Nanobody mutations at the surface of CutA

The nanobody covers a patch of the divalent-cation tolerance protein CutA, from Thermus thermophilus, where helices, strands and loops meet. Its CDR1 lies mainly against the helices, while CDR3 follows a target loop and reaches aromatic and acidic side chains on the strands.

Target sequence: MEEVVLITVPSEEVARTIAKALVEERLAACVNIVPGLTSIYRWQGEVVEDQELLLLVKTTTHAFPKLKERVKALHPYTVPEIVALPIAEGNREYLDWLRENTG

Starting nanobody: EVQLVESGGGLVQAGGSLRLFCAASGFPVSLFIMAWLRQAPGKRREWVADIYEDGTTYYADSVKDRFTISRDNAKNTVSLQMNSLKPEDTAIYFCARLKGPRGYGDVDIRSNIDYWGQGTQVTVSS

The predicted pose of the binder on its target:
């Protein structure tokens, strides 16, 4: 099953390091790096605000366990945001390409 | 896989110098706070020095002005130059990688070690 995995990162250098590793190791077919993310969240009883980047990772359910461990190894956060969303529908030819380039 | 391998330890007379090396694999050292810790016989492991992503360095009072932490991003190594060694510097020295909370606020990150090397022995004789 095809998935989009959302990963939040603190800097472009972290984003590029993770994205390249995932694609080179065939844990993802593609990673989009989206800058300009403003993150607002509660931390230790306070509402805090950070500037981050978002990775849109195109992968499969089969690859996700190894993908998660690889991201954790490269991510500087103790508890990184790694959330998988199933792709309900898509362009068949694109999804075929995604599967062919993952695994 | 993440690995840290220390080297450069040995026996040295008081007043001497040693340089320790930490070879990192599986991640770029430039993305993390890297640290040296040590454990003397019968004592708790103690922080010695760390180097932040931006290159900023910090030292324990006991080693300040005698030890220098540095990083070589091209070789993916961290090193500790130890000068004017004293018998109380005798310990197993460990290279460590630290992780922080989201945002890297004012949290004490020295307690957030996720990987350690096996250590290298430094023995300073009087």
């Amino acid at each position: 099953m095809e998935e989009v995995v959302l990963i939040t990162v603190p800097s472009e250098e972290v984003a590029r390091t993770i994205a390249k590793a995932l694609v080179e190791e065939r844990l993802a077919a593609c990673v989009n790096i989206v800058p300009g993310l403003t993150s607002i969240y509660r931390w230790q009883g306070e509402v805090v605000e950070d500037q981050e980047l978002l990775l849109l990772v195109k992968t499969t359910t089969h690859a996700f366990p190894k993908l998660k461990e690889r991201v954790k190894a490269l991510h500087p956060y103790t508890v990184p945001e790694i959330v998988a969303l199933p792709i309900a529908e898509g362009n068949r030819e694109y999804l075929d390409w995604l599967r062919e380039n993952t695994g | 896989e993440v690995q840290l391998v220390e080297s450069g330890g040995g026996l040295v007379q008081a007043g001497g110098s040693l340089r320790l090396f930490c070879a990192a694999s599986g991640f770029p050292v430039s993305l993390f706070i890297m640290a040296w810790l040590r454990q003397a016989p019968g004592k708790r492991r103690e922080w010695v020095a760390d180097i932040y992503e931006d290159g900023t360095t910090y030292y324990a009072d006991s080693v300040k002005d005698r030890f220098t932490i540095s990083r070589d991003n091209a070789k993916n190594t961290v090193s500790l130059q130890m000068n004017s060694l004293k018998p109380e510097d005798t310990a197993i020295y460990f290279c460590a990688r630290l992780k922080g909370p989201r945002g890297y606020g004012d949290v004490d990150i020295r307690s957030n070690i996720d990987y350690w090397g096996q250590g290298t022995q430094v023995t300073v004789s009087s």

All structures and binding outcomes here are computed, and none is measured by experiment. Numbering is sequential along each chain and follows no antibody scheme. Each mutant is made from, and compared with, the incumbent, meaning the best design so far.

1. R102P, in CDR3, probably lowers predicted affinity and is not kept. The binder's Arg102 hydrogen-bonds to target Ser39 and forms salt bridges with Glu52 and Glu81. Proline still rests against target Tyr41 and Tyr77 and keeps a backbone bond to Tyr41, but loses those polar side-chain contacts, which may explain the result. CDR1 also loses hydrogen bonds to target Glu13 and Arg70.

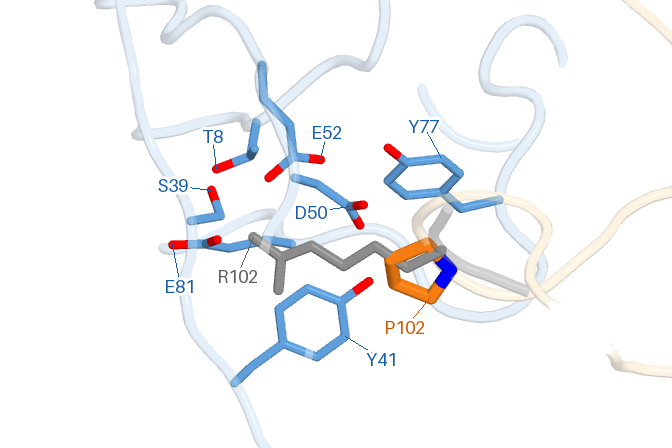
R102P is shown with the old side chain in gray, the new one in orange, and target residues including Ser39, Glu52 and Glu81 in blue. Here and below, any dashes link polar atoms that lie close in one sampled model; the text follows the consensus of the predictions, so the two can differ.

2. G100P, in CDR3, brings a large predicted loss and is dropped. The binder's Gly100 makes backbone-to-backbone hydrogen bonds with target loop residues Pro76 and Thr78. The mutant cannot be placed reliably on CutA, plausibly because proline has no amide hydrogen to donate and restricts the backbone's shape.

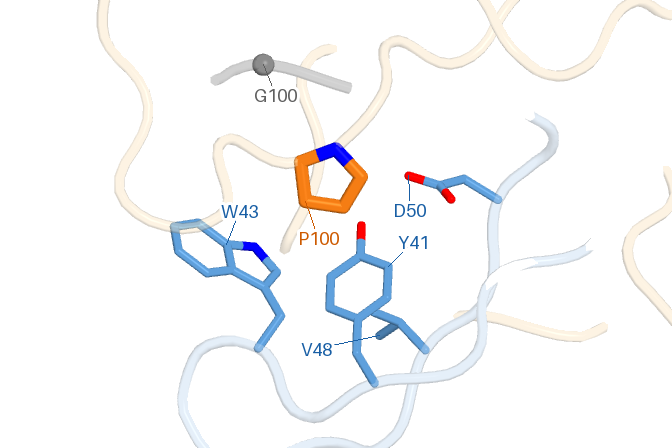
G100P is shown near target Tyr41, Trp43, Val48 and Asp50, with the old binder laid onto the new pose.

3. R97I makes the nanobody far less likely to bind, by the model, so arginine stays. At the base of CDR3, Arg97 hydrogen-bonds to the backbone of target Ala73, in a helix. An isoleucine side chain cannot supply that bond, which may be why no dependable binding arrangement emerges.

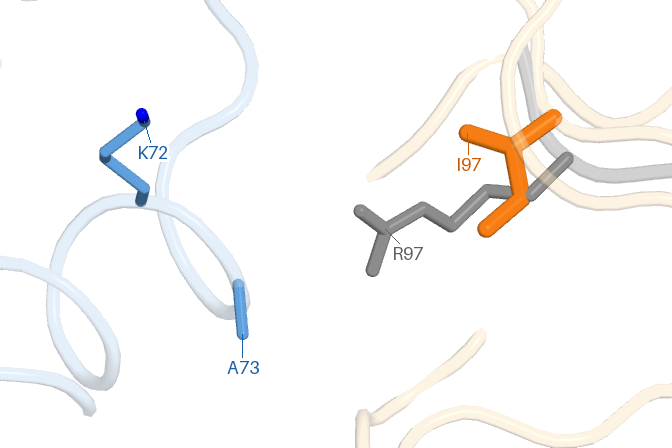
R97I is shown beside target Lys72 and Ala73.

4. P101R, in CDR3, is probably a predicted loss, and the incumbent stands. Both residues lie against target Trp43, and arginine adds a hydrogen bond to Tyr41, while binder Ser30 loses its bond to target Glu13. Giving up proline's rigidity may cost more than the new contact returns.

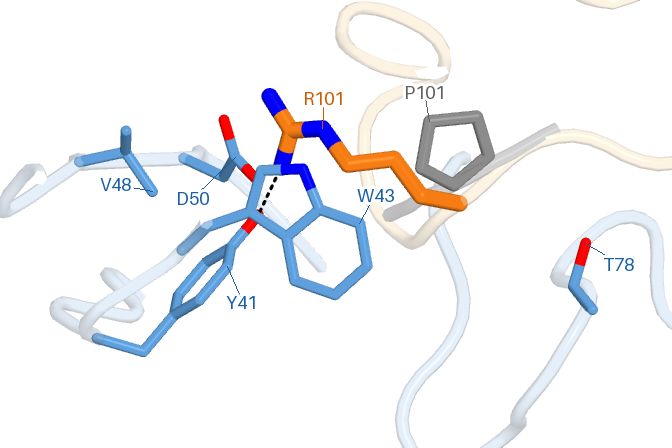
P101R is shown with target residues including Tyr41 and Trp43.

5. G100A raises predicted affinity, and this mutant becomes the incumbent. Alanine makes the same backbone bonds to target Pro76 and Thr78, so the contacts do not explain the gain. Being less flexible than glycine, it may help hold CDR3 in its bound shape.

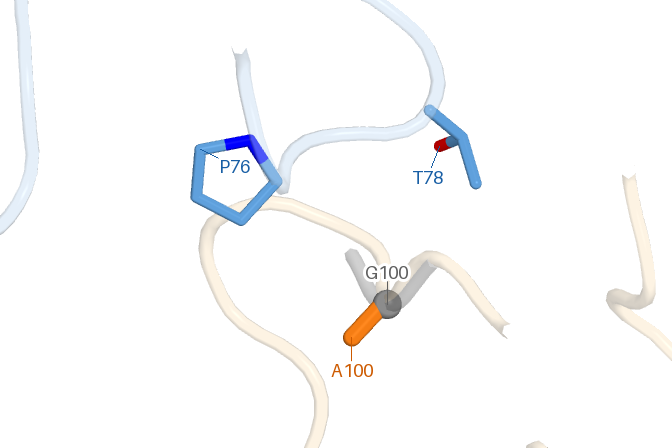
G100A is shown beside target Pro76 and Thr78.

6. K99S, in CDR3, leaves predicted affinity about level and is not adopted. The binder's Lys99 hydrogen-bonds to the backbone of target Lys72 and His75 and stretches along Pro76, Tyr77 and Thr78. The shorter serine reaches only Thr78 but hydrogen-bonds to it. That bond, with new packing elsewhere on target Ala73 and Trp43, may compensate.

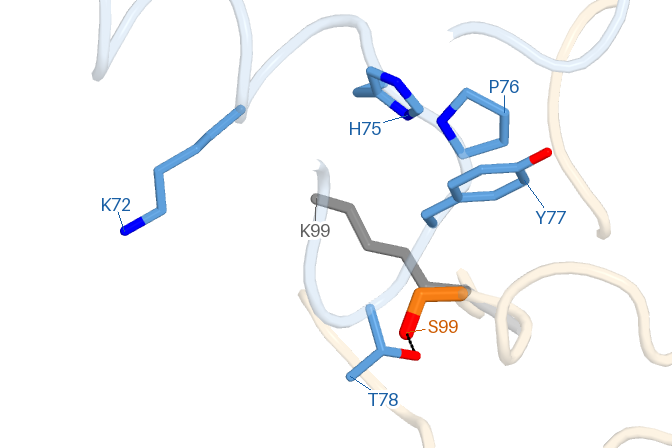
K99S is shown with target Lys72 and His75 through Thr78.

7. R97Y sharply lowers predicted affinity and is discarded. The arginine that bonds to the backbone of target Ala73 is gone, and the model finds no convincing placement for the mutant. Tyrosine can donate a hydrogen bond, so this result, alongside isoleucine's, suggests a need for arginine's charge or flexible reach.

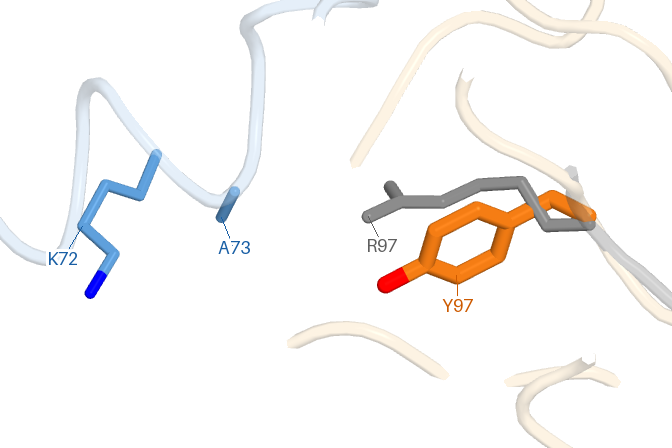
R97Y is shown beside target Lys72 and Ala73.

8. V107Q, in CDR3, gives a predicted loss, so valine remains. Neither side chain holds a consistent contact with CutA, yet binder Arg102 loses its salt bridge to target Glu81, and binder Ser30 its bond to Glu13. Other contacts appear, but an indirect change in loop shape may outweigh them.

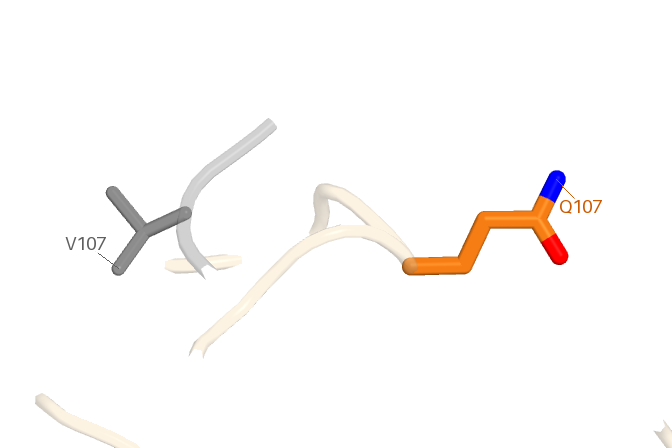
V107Q is shown with the old binder laid onto the new pose and no target residue close enough to draw.

9. Y104R, in CDR3, makes binding more likely, by the model, and is carried forward with G100A. Tyrosine and arginine both only graze target Trp43, while binder Lys99 gains a hydrogen bond to the backbone of target Tyr77. A positive charge may suit the acidic surroundings, including target Asp50, although no new salt bridge appears.

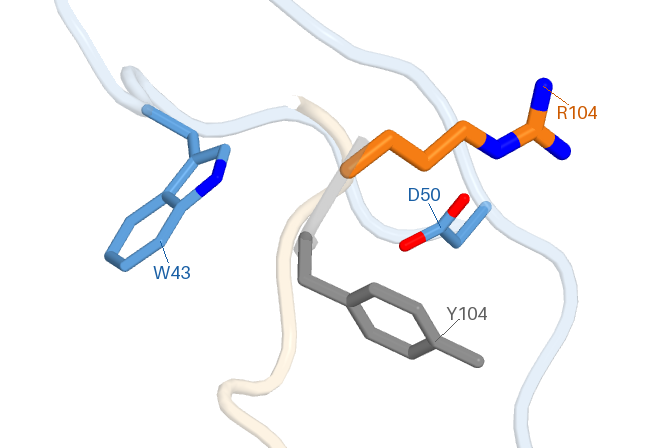
Y104R is shown near target Trp43 and Asp50.

10. With K99M, predicted affinity is lower, and lysine is retained. Methionine preserves the packing along target Pro76, Tyr77 and Thr78 but loses the hydrogen bonds to the backbone of Lys72, His75 and Tyr77. Since serine is tolerated, a hydrogen-bond donor seems to matter more here than side-chain length.

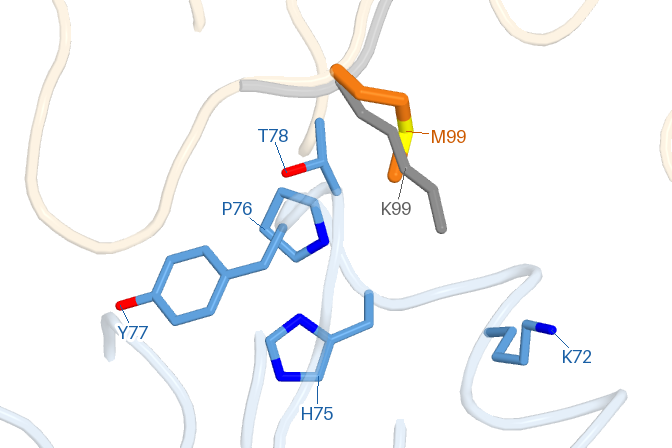
K99M is shown with target Lys72 and His75 through Thr78.

11. A100T makes little difference to predicted affinity, so alanine stays. Threonine keeps the backbone bonds to target Pro76 and Thr78, though bonds elsewhere to target Arg70 and Tyr77 disappear. This position appears to work through its main chain, with room for a small branched side chain.

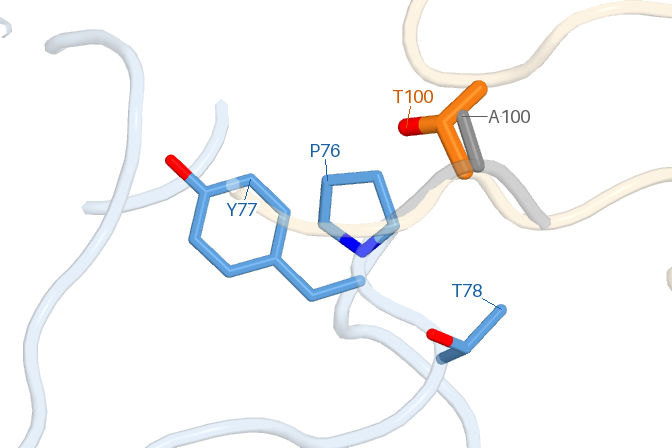
A100T is shown beside target Pro76, Tyr77 and Thr78.

12. L31T, in CDR1, yields a predicted gain and joins G100A and Y104R in the incumbent. Leucine lies against Glu13, Val14 and Thr17 on a target helix, whereas threonine touches only Glu13 and Val14. Bonds elsewhere to target Arg70 and Tyr77 are also lost, so added contact cannot be the reason. A smaller, polar residue may simply sit more comfortably beside the glutamate.

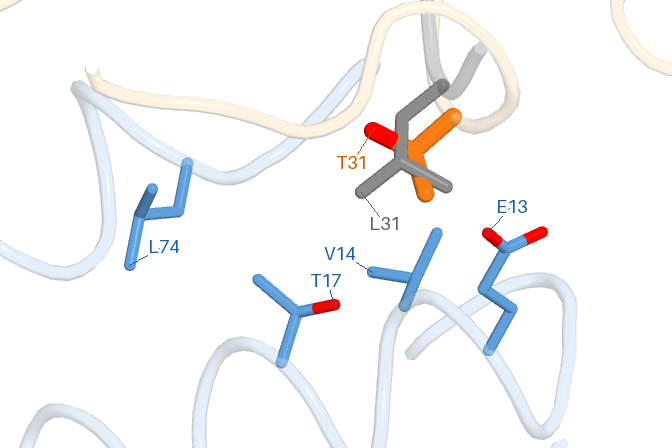
L31T is shown with target Glu13, Val14, Thr17 and Leu74.

13. G26W, in CDR1, is about neutral for predicted binding and is left out. Glycine only brushes target Leu74, while tryptophan settles against target Arg70, and binder Gly103 gains a backbone bond to target Tyr41. This part of the interface seems to accept bulk without rewarding it.

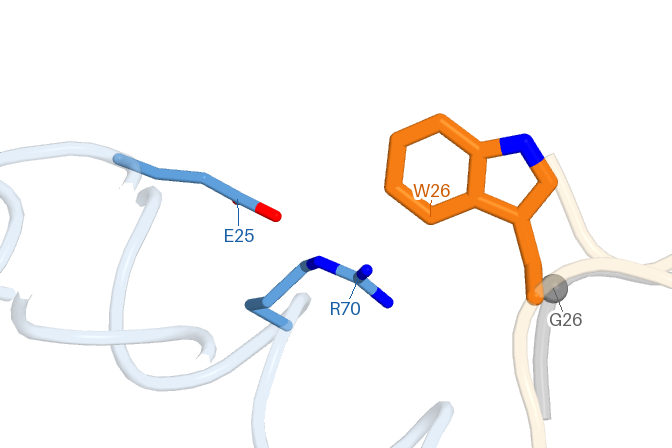
G26W is shown near target Glu25 and Arg70.

14. T31F causes a large predicted loss, and threonine stays. Phenylalanine keeps contact with target Glu13 and Val14 and reaches Thr17, but binder Pro28 comes away from Thr17 and binder Ser30 loses its bond to Glu13. Although bonds to target Arg70 and Tyr77 return, the ring may crowd its CDR1 neighbours off the helix.

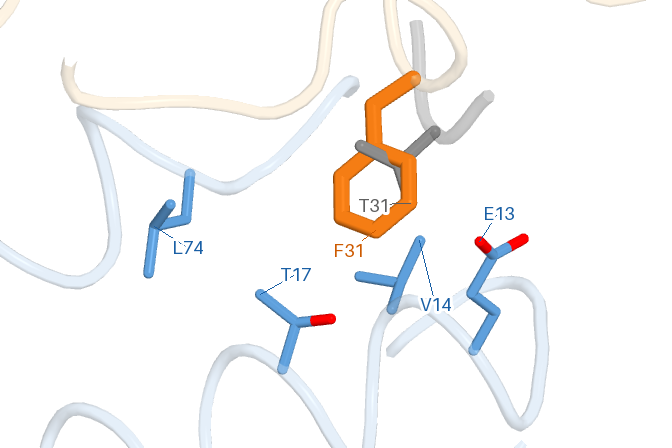
T31F is shown with target Glu13, Val14, Thr17 and Leu74.

15. The A100V mutant is about as likely to bind as the incumbent, by the model, and does not replace it. The backbone bonds to target Pro76 and Thr78 persist, as they do with threonine. New contacts elsewhere, including a salt bridge from binder Arg104 to target Glu46, bring no evident benefit.

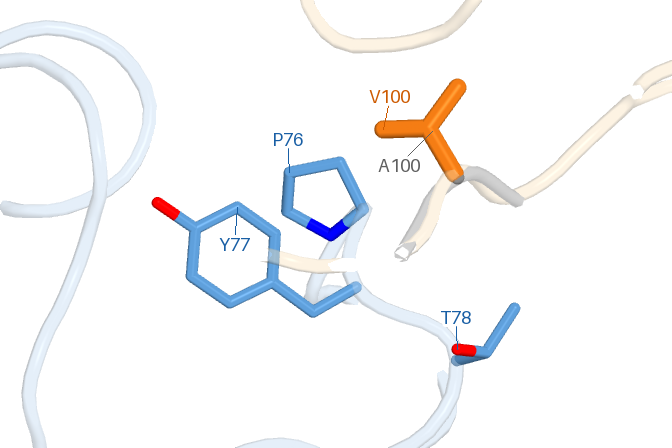
A100V is shown beside target Pro76, Tyr77 and Thr78.

16. R102T has far lower predicted affinity and is set aside. Threonine stays against target Tyr41 and Tyr77 and adds a backbone bond to Tyr41, but gives up the hydrogen bond to Ser39 and the salt bridge with Glu52. Lost reach and charge are the likely cause. The contacts do not explain why the penalty exceeds proline's in the starting design.

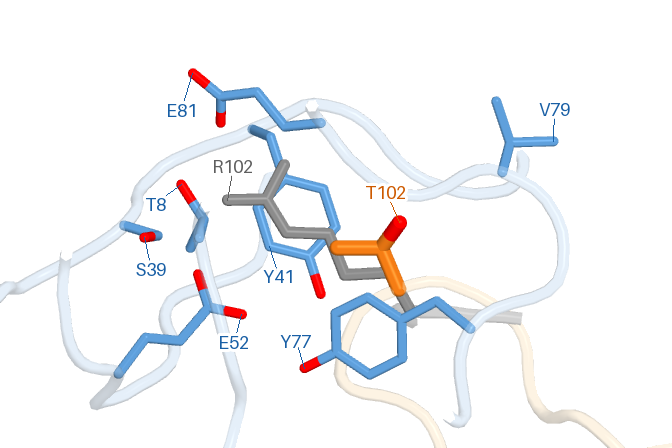
R102T is shown with target residues including Ser39, Tyr41, Glu52 and Tyr77.

17. R102K lowers predicted affinity, and the incumbent keeps arginine. Lysine preserves the salt bridge with target Glu52 and the packing against Tyr41 and Tyr77, but misses the hydrogen bond to Ser39. Charge alone thus seems insufficient, as arginine's broad guanidinium group can engage the serine and glutamate together.

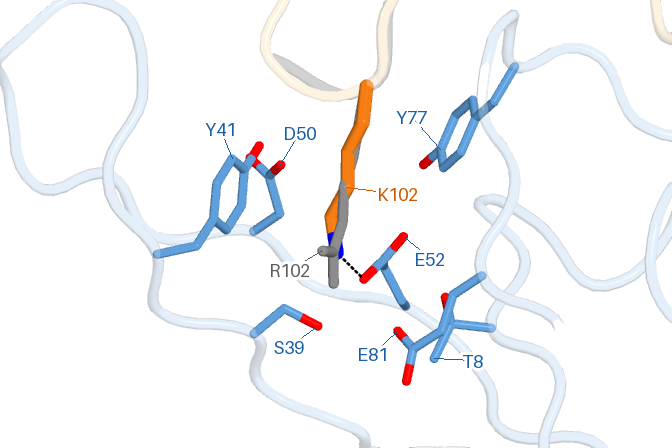
R102K is shown with target residues including Ser39, Tyr41, Glu52 and Tyr77.

The best design overall carries L31T, G100A and Y104R. Its predicted affinity is far higher than the starting nanobody's, and its interface is modelled with confidence.

Final nanobody: EVQLVESGGGLVQAGGSLRLFCAASGFPVSTFIMAWLRQAPGKRREWVADIYEDGTTYYADSVKDRFTISRDNAKNTVSLQMNSLKPEDTAIYFCARLKAPRGRGDVDIRSNIDYWGQGTQVTVSS

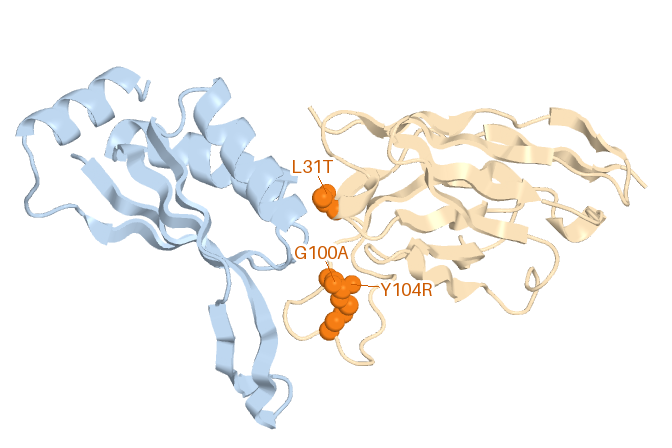
The whole final complex shows the target in pale blue and the binder in pale orange, with the side chains changed by L31T, G100A and Y104R as orange spheres.

On this surface of CutA, the predictions favor a binder anchored by arginines in CDR3: Arg97 to reach the backbone of target Ala73, and Arg102 to lie against target Tyr41 and Tyr77 while engaging Ser39 and Glu52. Along the target loop from Pro76 to Thr78, they favor a hydrogen-bond donor, lysine or serine, at binder position 99, and alanine, threonine or valine at 100, where the backbone does the bonding. Binder Pro101 is probably worth keeping against target Trp43. Arginine is preferred to tyrosine at binder position 104, and valine to glutamine at 107, despite little direct contact.

In CDR1, the predictions favor a small, polar threonine at 31, with Pro28 and Ser30 meeting target Thr17 and Glu13. Binder Phe32 covers target Leu74 through Pro76, and binder Asn112 touches Thr78, though neither position is tested. The changes to avoid, by the model, are proline at 100, a bulky ring at 31, a purely nonpolar side chain at 99, and replacing the arginine at 97 or 102.